# Side-chain swaps in a minibinder against a nitrate reductase molybdenum cofactor assembly chaperone

The target is the nitrate reductase molybdenum cofactor assembly chaperone of a Planctomycetota bacterium.

Target sequence: MLRGGAEMRPGPEVHDALACLLTYPGEAGGVERYTAAVAVVGRACPESAEELRGFLEGIATLDGGRLEELYTRTFDNVADRSLEVGWQLFGENYARGVLMVRFRALMREHGITEQTELPDHLTHVLAVLGRVPDKLASALAAGQVHQAVEKIHENLATIESPWVGVLGATLRVLELHSPLADAAQEAVR

Starting binder sequence: GITLRDAILEVMERGGLEVTEEEIQRIIDFADDDGSDDPSDNELLTAIILAMMLVQRKEEERRRRQ

The predicted pose of the binder on its target:
């Protein structure tokens, strides 16, 4: 029996695949990991498939070293394209520090390892979004993260980065967390 | 431990904005799942996010009243 297009809240698998696409590729295996992650996101969120194909086409001719260099040029040296959600929302404001403390606590609770990136890095935020209750996920996704990702997406588009497709896919997945977004907005009216 | 109220007040105070008891209670009502006086990290982050949204709304209102 086939299920008619039932609405499902996105879980850990699609969020972790997006996080993989935003993770430094390393010297070896990066293209393979990215390709596998694109397949996961495309199955979970068909609306993202064209944008993710654009991403894979944009990196298709790169060997591992050139992919590493492209990642670094894209994300590591330009504040406007940095993947820290708290930085994009608040800059050096107190609010970023508040977010980082709470993200670190949630990451510890869910066994998410704080690798070399700070707690408000989009890869960590996505991992948290996939694992927290609907109420928090909706408030976080709609209230804060979508806005930050839109800024990064726009800035990637100005340099015609392949990662523009990944940020587009991220927006599509964030929009799936909408069920309690209106209730969160009403709570602060 | 920190309470939901403490977390909200910290955000509002550091944002330099006044908050009413009604506004605080509406955020608590949304964020608090079980009425516990020892909130979970999920509840705390939820309250903090809503407090940050409230800061944004109040700053927007202030600019419109210039």
């Amino acid at each position: 029996m086939l299920r008619g297009g039932a609405e499902m809240r996105p879980g850990p698998e699609v969020h972790d695949a997006l996080a993989c696409l935003l993770t430094y590729p390393g010297e070896a295996g990066g293209v393979e990991r990215y390709t596998a992650a694109v397949a996961v996101v495309g199955r979970a969120c068909p609306e993202s498939a064209e944008e993710l194909r654009g991403f894979l086409e944009g990196i298709a001719t790169l060997d591992g070293g050139r992919l590493e260099e492209l990642y670094t040029r894209t994300f590591d040296n330009v504040a406007d394209r940095s993947l820290e959600v708290g930085w994009q929302l608040f800059g050096e404001n107190y609010a970023r520090g508040v977010l980082m403390v709470r993200f670190r606590a949630l990451m510890r609770e869910h066994g998410i390892t704080e690798q070399t990136e700070l707690p408000d890095h989009l890869t960590h935020v996505l991992a948290v979004l996939g694992r927290v209750p609907d109420k928090l996920a909706s408030a976080l996704a709609a209230g804060q993260v979508h806005q930050a990702v839109e800024k990064i997406h726009e800035n990637l588009a100005t340099i015609e980065s392949p990662w523009v497709g990944v940020l587009g896919a991220t927006l599509r997945v964030l929009e799936l967390h909408s069920p309690l977004a209106d209730a969160a907005q009403e709570a602060v009216r | 431990g920190i309470t939901l109220r403490d977390a909200i007040l910290e955000v509002m105070e550091r944002g330099g904005l006044e908050v009413t008891e009604e506004e605080i209670q509406r955020i608590i009502d949304f964020a608090d799942d079980d009425g516990s006086d020892d909130p979970s990290d999920n509840e705390l982050l939820t309250a903090i996010i809503l407090a940050m949204m409230l800061v944004q709304r109040k700053e927007e209102e202030r600019r419109r009243r210039q």

Every structure and outcome here is a computed view of the interface, and none is a laboratory measurement.

## 1. F30→P + D32→A + N42→V

With F30→P + D32→A + N42→V included, the binder is predicted to fall far short of the template, the best design so far, which is at present the starting sequence. On binder helix 2, F30 lies against target K135, A183, A184 and A187. Proline keeps only the backbone hydrogen bond to K135. The other swaps leave their contacts much as they were, so the lost aromatic surface is the likeliest cause, perhaps compounded by proline straining the helix.

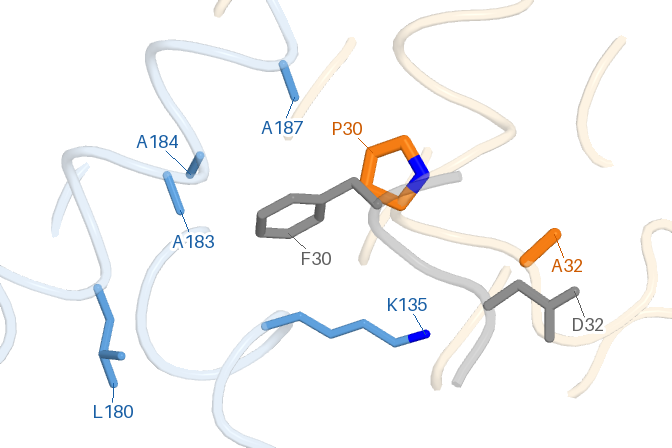
F30→P and D32→A near target K135, A183, A184 and A187, with old side chains in gray, new ones in orange and target residues in blue. Dashes in these pictures mark polar contacts in a single prediction; a bond that most other predictions lack is treated as absent in the text.

## 2. R14→G + F30→W + L50→M

The model estimates that R14→G + F30→W + L50→M leaves binding about the same, and the template stands. Tryptophan reproduces the contacts of F30, suggesting that this alanine-rich patch can accept a larger ring. On helix 3, M50 adds target A184 to the existing contact with V188, while G14 on helix 1 nearly loses touch with target Y94. Small gains and losses may cancel.

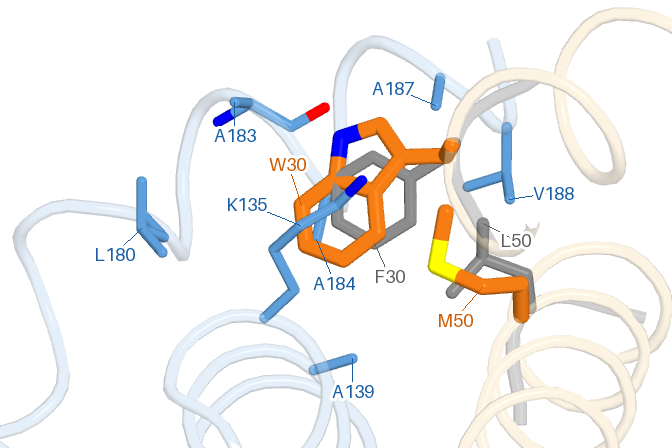
F30→W and L50→M beside target K135, A183, A184, A187 and V188.

## 3. R26→G + T46→I

Applied to this binder, R26→G + T46→I is predicted to be highly detrimental. Binder R26, on helix 2, forms a salt bridge with target E186 and a hydrogen bond to its backbone. Glycine gives up both and also tends to destabilize helices. On helix 3, I46 settles against target K135 and L136, which threonine only grazes, so the glycine is the more plausible culprit.

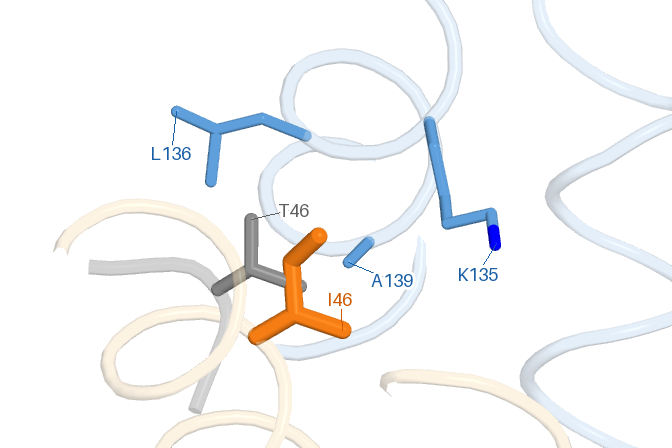
T46→I next to target K135, L136 and A139.

## 4. R14→K + I49→L

Once R14→K + I49→L is made, the modelled interaction is severely undermined. K14 still rests on target Y94. In helix 3, I49 meets target A139 and L140, whereas leucine leaves A139 and reaches Q144. Moving the side chain's branch point may spoil a close fit, although such modest contact changes hardly explain so large a drop.

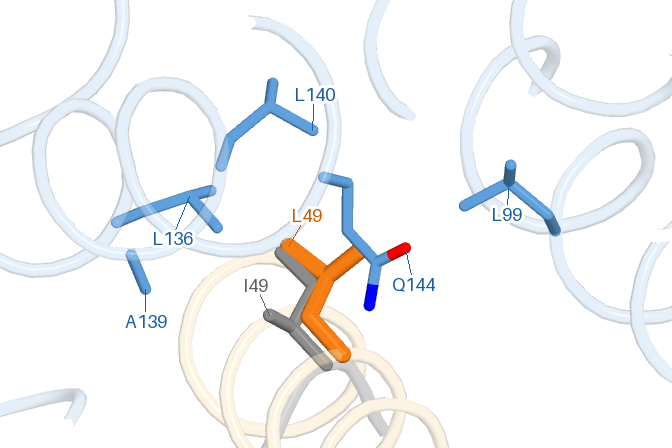
I49→L among target L136, A139, L140 and Q144.

## 5. F30→T + D41→V + N42→W

As long as it carries F30→T + D41→V + N42→W, the binder is expected to perform far below the template. The model cannot place it reliably, so the new contacts are unknown. Valine removes an acid that sits unfavorably near target E109. However, threonine is much smaller than the F30 ring, and tryptophan may crowd the place where N42 meets target P133 and L136.

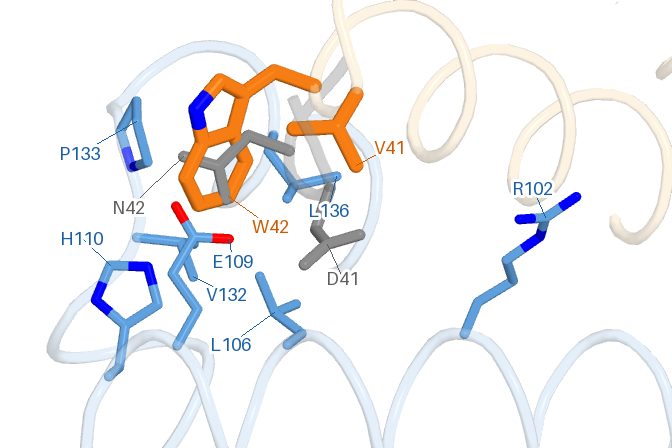
N42→W and D41→V with target R102, E109, P133 and L136.

## 6. T46→F + M53→F

By the model's estimate, T46→F + M53→F sharply diminishes binding. F46 gains target K135, L136 and A139. F53 keeps methionine's contacts with target G143 and Q185 but trades V188 for Q144. Meanwhile binder I49 loses A139 and binder L54 loses V188, suggesting that the rigid rings displace their neighbors along helix 3.

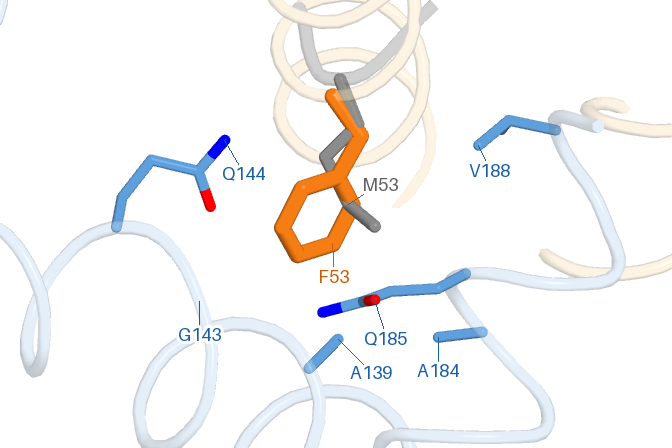
M53→F near target G143, Q144, Q185 and V188.

## 7. L45→F + T46→I + R57→K

In this binder, L45→F + T46→I + R57→K is predicted to benefit binding, and the variant becomes the template. Like leucine, F45 touches target R102, L106 and L136. It gives up F103 but reaches L99 and L140, plausibly filling this largely hydrophobic pocket better. I46 adds nonpolar contact with target K135 and L136.

Farther along helix 3, R57 hydrogen-bonds to target Q185 but lies near the like-charged R189. K57 instead bonds to the backbone of V188 and rests against V188 and R189. Any of these swaps could contribute. The presence of I46 here also strengthens the suspicion against G26 in variant 3.

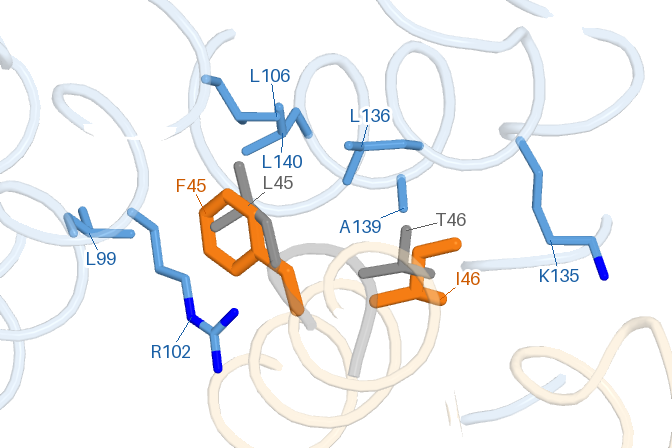
L45→F and T46→I against target L99, R102, L106, K135, L136 and L140.

## 8. V11→A + F30→Y

With V11→A + F30→Y in place, the predicted interaction is greatly weakened. Y30 retains the contacts of phenylalanine, and neither residue at binder position 11 touches the target consistently in this template, so the contacts do not explain the result. The tyrosine hydroxyl may be costly to bury, or alanine may loosen the binder's own core.

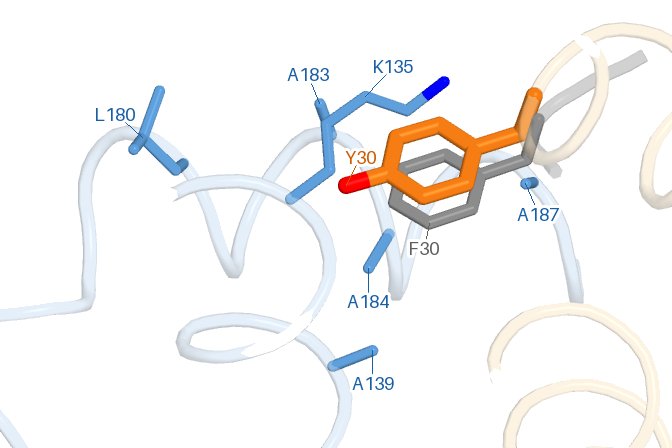
F30→Y beside target K135, A183, A184 and A187.

## 9. F45→Q + L50→F

A binder that includes F45→Q + L50→F is expected to trail the template by a wide margin. Polar Q45 keeps target R102 and L136 but loses L99, L106 and L140, probably leaving the pocket underfilled. F50 spreads from target V188 onto A139 and A184, yet binder I27 loses V188 and binder M53 loses Q185, so its bulk may carry a cost too.

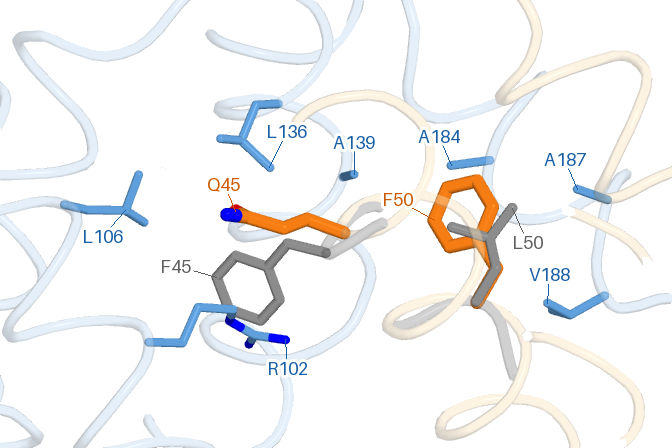
F45→Q and L50→F with target R102, L136, A139, A184 and V188.

## 10. F45→W + L50→V

The model indicates that F45→W + L50→V greatly reduces binding. W45 holds target R102, L106 and L140 but misses L99 and L136, so a larger ring does not appear to fill the pocket better. The shorter V50 only brushes target V188. Contacts also lapse at binder R14, F30 and N42, hinting that the whole binder shifts.

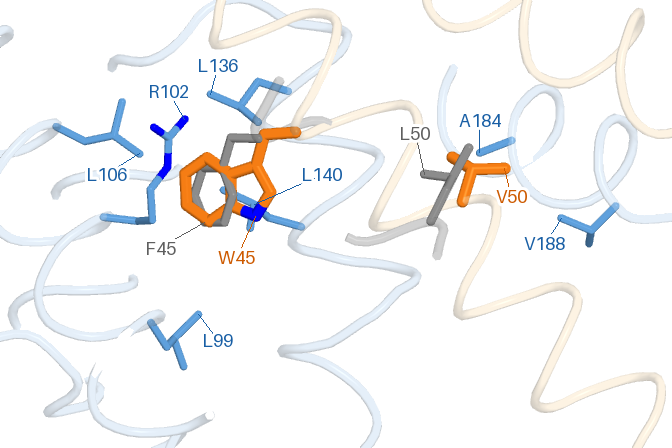
F45→W and L50→V near target L99, R102, L106, L136, L140 and V188.

## 11. D33→A + I46→T

Applied to the template, D33→A + I46→T is predicted to harm binding, though less drastically. D33, in the loop after binder helix 2, forms a salt bridge with target K135 that alanine cannot make. Returning to T46 also gives up close packing against K135 and L136. The lysine thus loses both a charge partner and nonpolar cover, and either loss could matter.

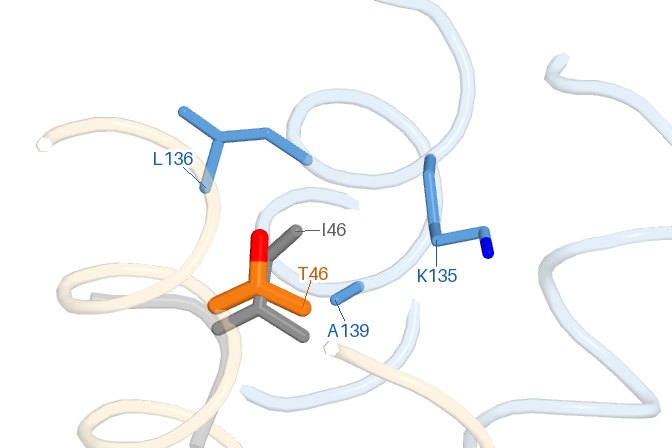
I46→T next to target K135, L136 and A139.

## 12. I49→V + L54→I

Once I49→V + L54→I is introduced, the computed interaction is weaker. V49 still meets target A139, L140 and Q144, and I54 still meets V188, although binder I27 slips off V188. The contacts say little about the decline. Valine may fill its space less snugly, and isoleucine suits a helix somewhat less well than leucine.

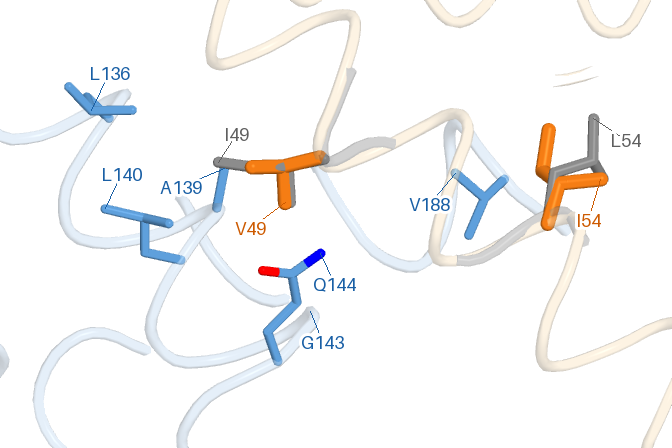
I49→V and L54→I against target A139, L140, Q144 and V188.

## 13. F45→V + I48→Q + Q56→N

As long as F45→V + I48→Q + Q56→N is present, the binder is predicted to underperform the template badly. V45 loses target L99, L106 and L140, just as glutamine does, which suggests that nonpolar character without reach is insufficient. Also on helix 3, Q48 gains a hydrogen bond to target R102, while the shorter N56 drops the one to target Q147.

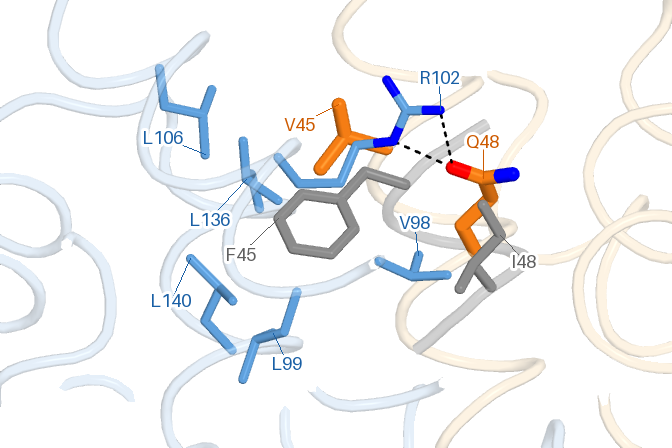
F45→V and I48→Q among target V98, L99, R102, L106, L136 and L140.

## 14. I27→W + F30→K

The model estimates that I27→W + F30→K cuts binding steeply. On helix 2, W27 adds target A187 to its contact with V188. K30 keeps the backbone hydrogen bond to target K135 but otherwise holds only A187. A flexible, charged chain is probably a poor substitute for a ring on this alanine patch, especially beside another lysine.

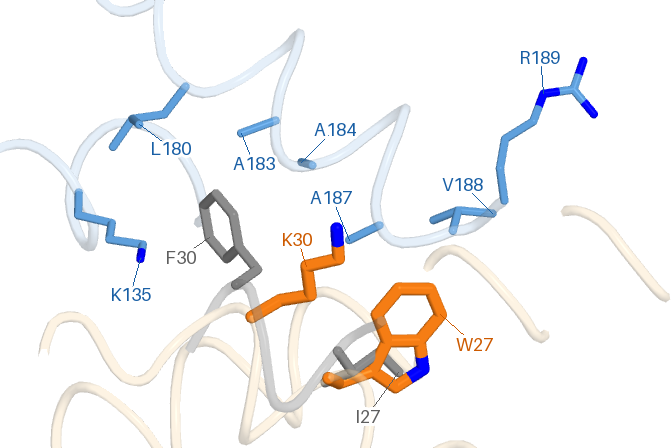
F30→K and I27→W with target K135, A183, A184, A187 and V188.

## 15. F30→L + L54→D

For this binder, F30→L + L54→D is predicted to be strongly unfavorable. L30 retains the backbone bond to target K135, but its packing shrinks to A184. D54 sets a charge where leucine meets target V188, and binder I27 and M53 lose that valine as well. Both swaps plausibly erode the same nonpolar stretch of the interface.

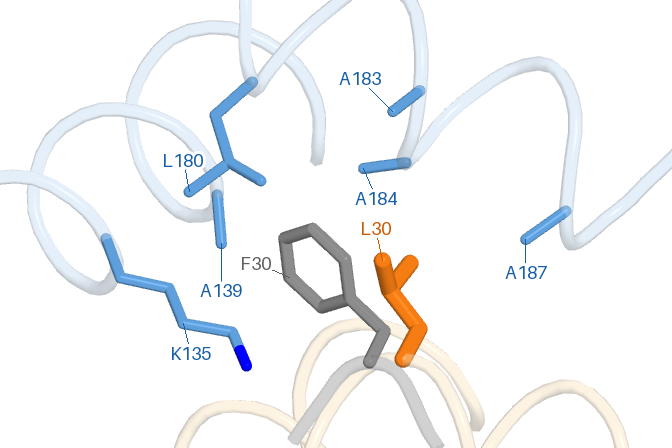
F30→L beside target K135, A183, A184 and A187.

## 16. M52→W + M53→E

Once M52→W + M53→E is made, the modelled interaction is strengthened, and this variant becomes the template. W52 keeps methionine's contacts with target F90, A95 and V98, extends to L99 and hydrogen-bonds to Y94. An indole offers both a broad nonpolar face and a donor, which seems to suit this site.

E53 stays against target G143 and V188 while forming hydrogen bonds to Q185 and the backbone of Q144. Binder N42 and Q56 also gain hydrogen bonds, to target R102 and Q144 respectively. Helix 3 appears better matched to its polar neighbors, though neither swap can be credited alone.

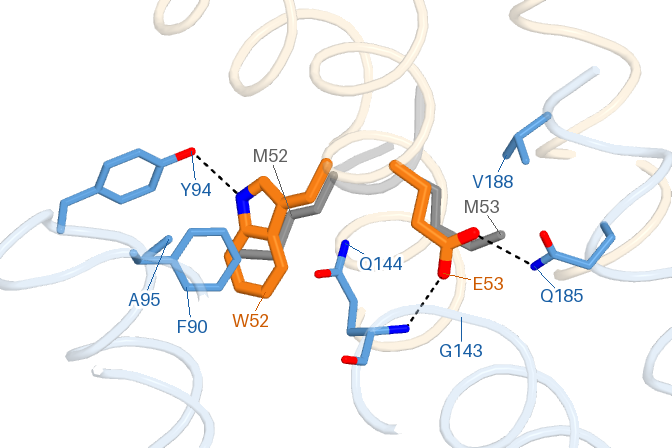
M52→W and M53→E among target F90, Y94, A95, G143, Q144, Q185 and V188.

## 17. E23→T + D33→P + Q56→N

With E23→T + D33→P + Q56→N included, the binder is expected to underperform the template. Position 23, on helix 2, only skims target A187 either way. P33 forfeits the salt bridge with target K135, and N56 loses the hydrogen bond to target Q144. Binder W52 also loses its bond to Y94 and its contacts with V98 and L99, so the disturbance seems to spread beyond the swapped residues.

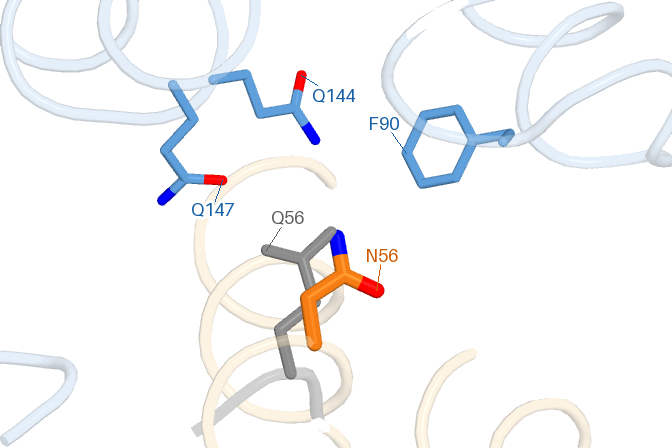
Q56→N near target F90, Q144 and Q147.

## The resulting design

The best design is variant 16, which carries L45→F + T46→I + M52→W + M53→E + R57→K and is predicted to bind far better than the starting sequence, with a confidently modelled interface.

Final binder sequence: GITLRDAILEVMERGGLEVTEEEIQRIIDFADDDGSDDPSDNELFIAIILAWELVQKKEEERRRRQ

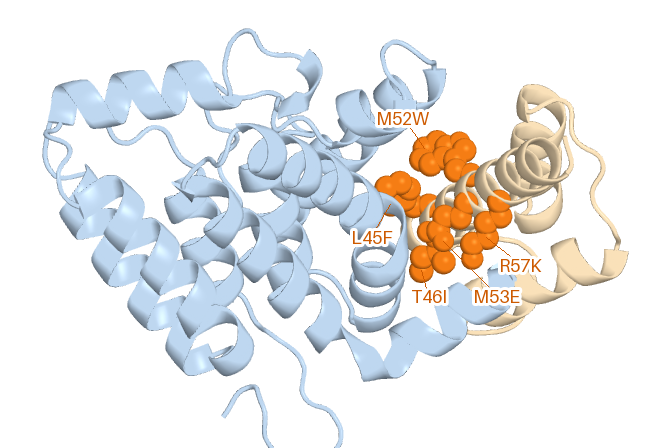
The final complex, with the target in pale blue, the binder in pale orange and side chains that differ from the start as orange spheres.

## What this target wants from a binder

The predictions favor aromatic side chains matched to their sites, although every swap is judged in combination with others. Binder position 30 suits phenylalanine, and apparently tolerates tryptophan, over target K135, A183 and A184. Position 45 suits phenylalanine among target L99, L106, L136 and L140. Position 52 suits tryptophan beside target F90, Y94 and V98. Between them, the predictions favor isoleucine at 46 and 49, with aliphatic residues at 27, 50 and 54 around target V188.

The favored polar residues have specific partners: binder D33 with target K135, N42 with R102, E53 with Q144 and Q185, and Q56 with Q144. Binder R14, R26 and K57 rest against target Y94, A187 and V188 respectively.

The predictions argue against nonaromatic residues or tyrosine at binder position 30, small or polar residues or tryptophan at 45, glycine at 26, aspartate at 54, a shorter side chain at 56 and loss of the acid at 33. Variants with extra rings at 27, 42, 46, 50 or 53 also fare poorly, so added bulk appears useful only where it fits without displacing neighboring contacts.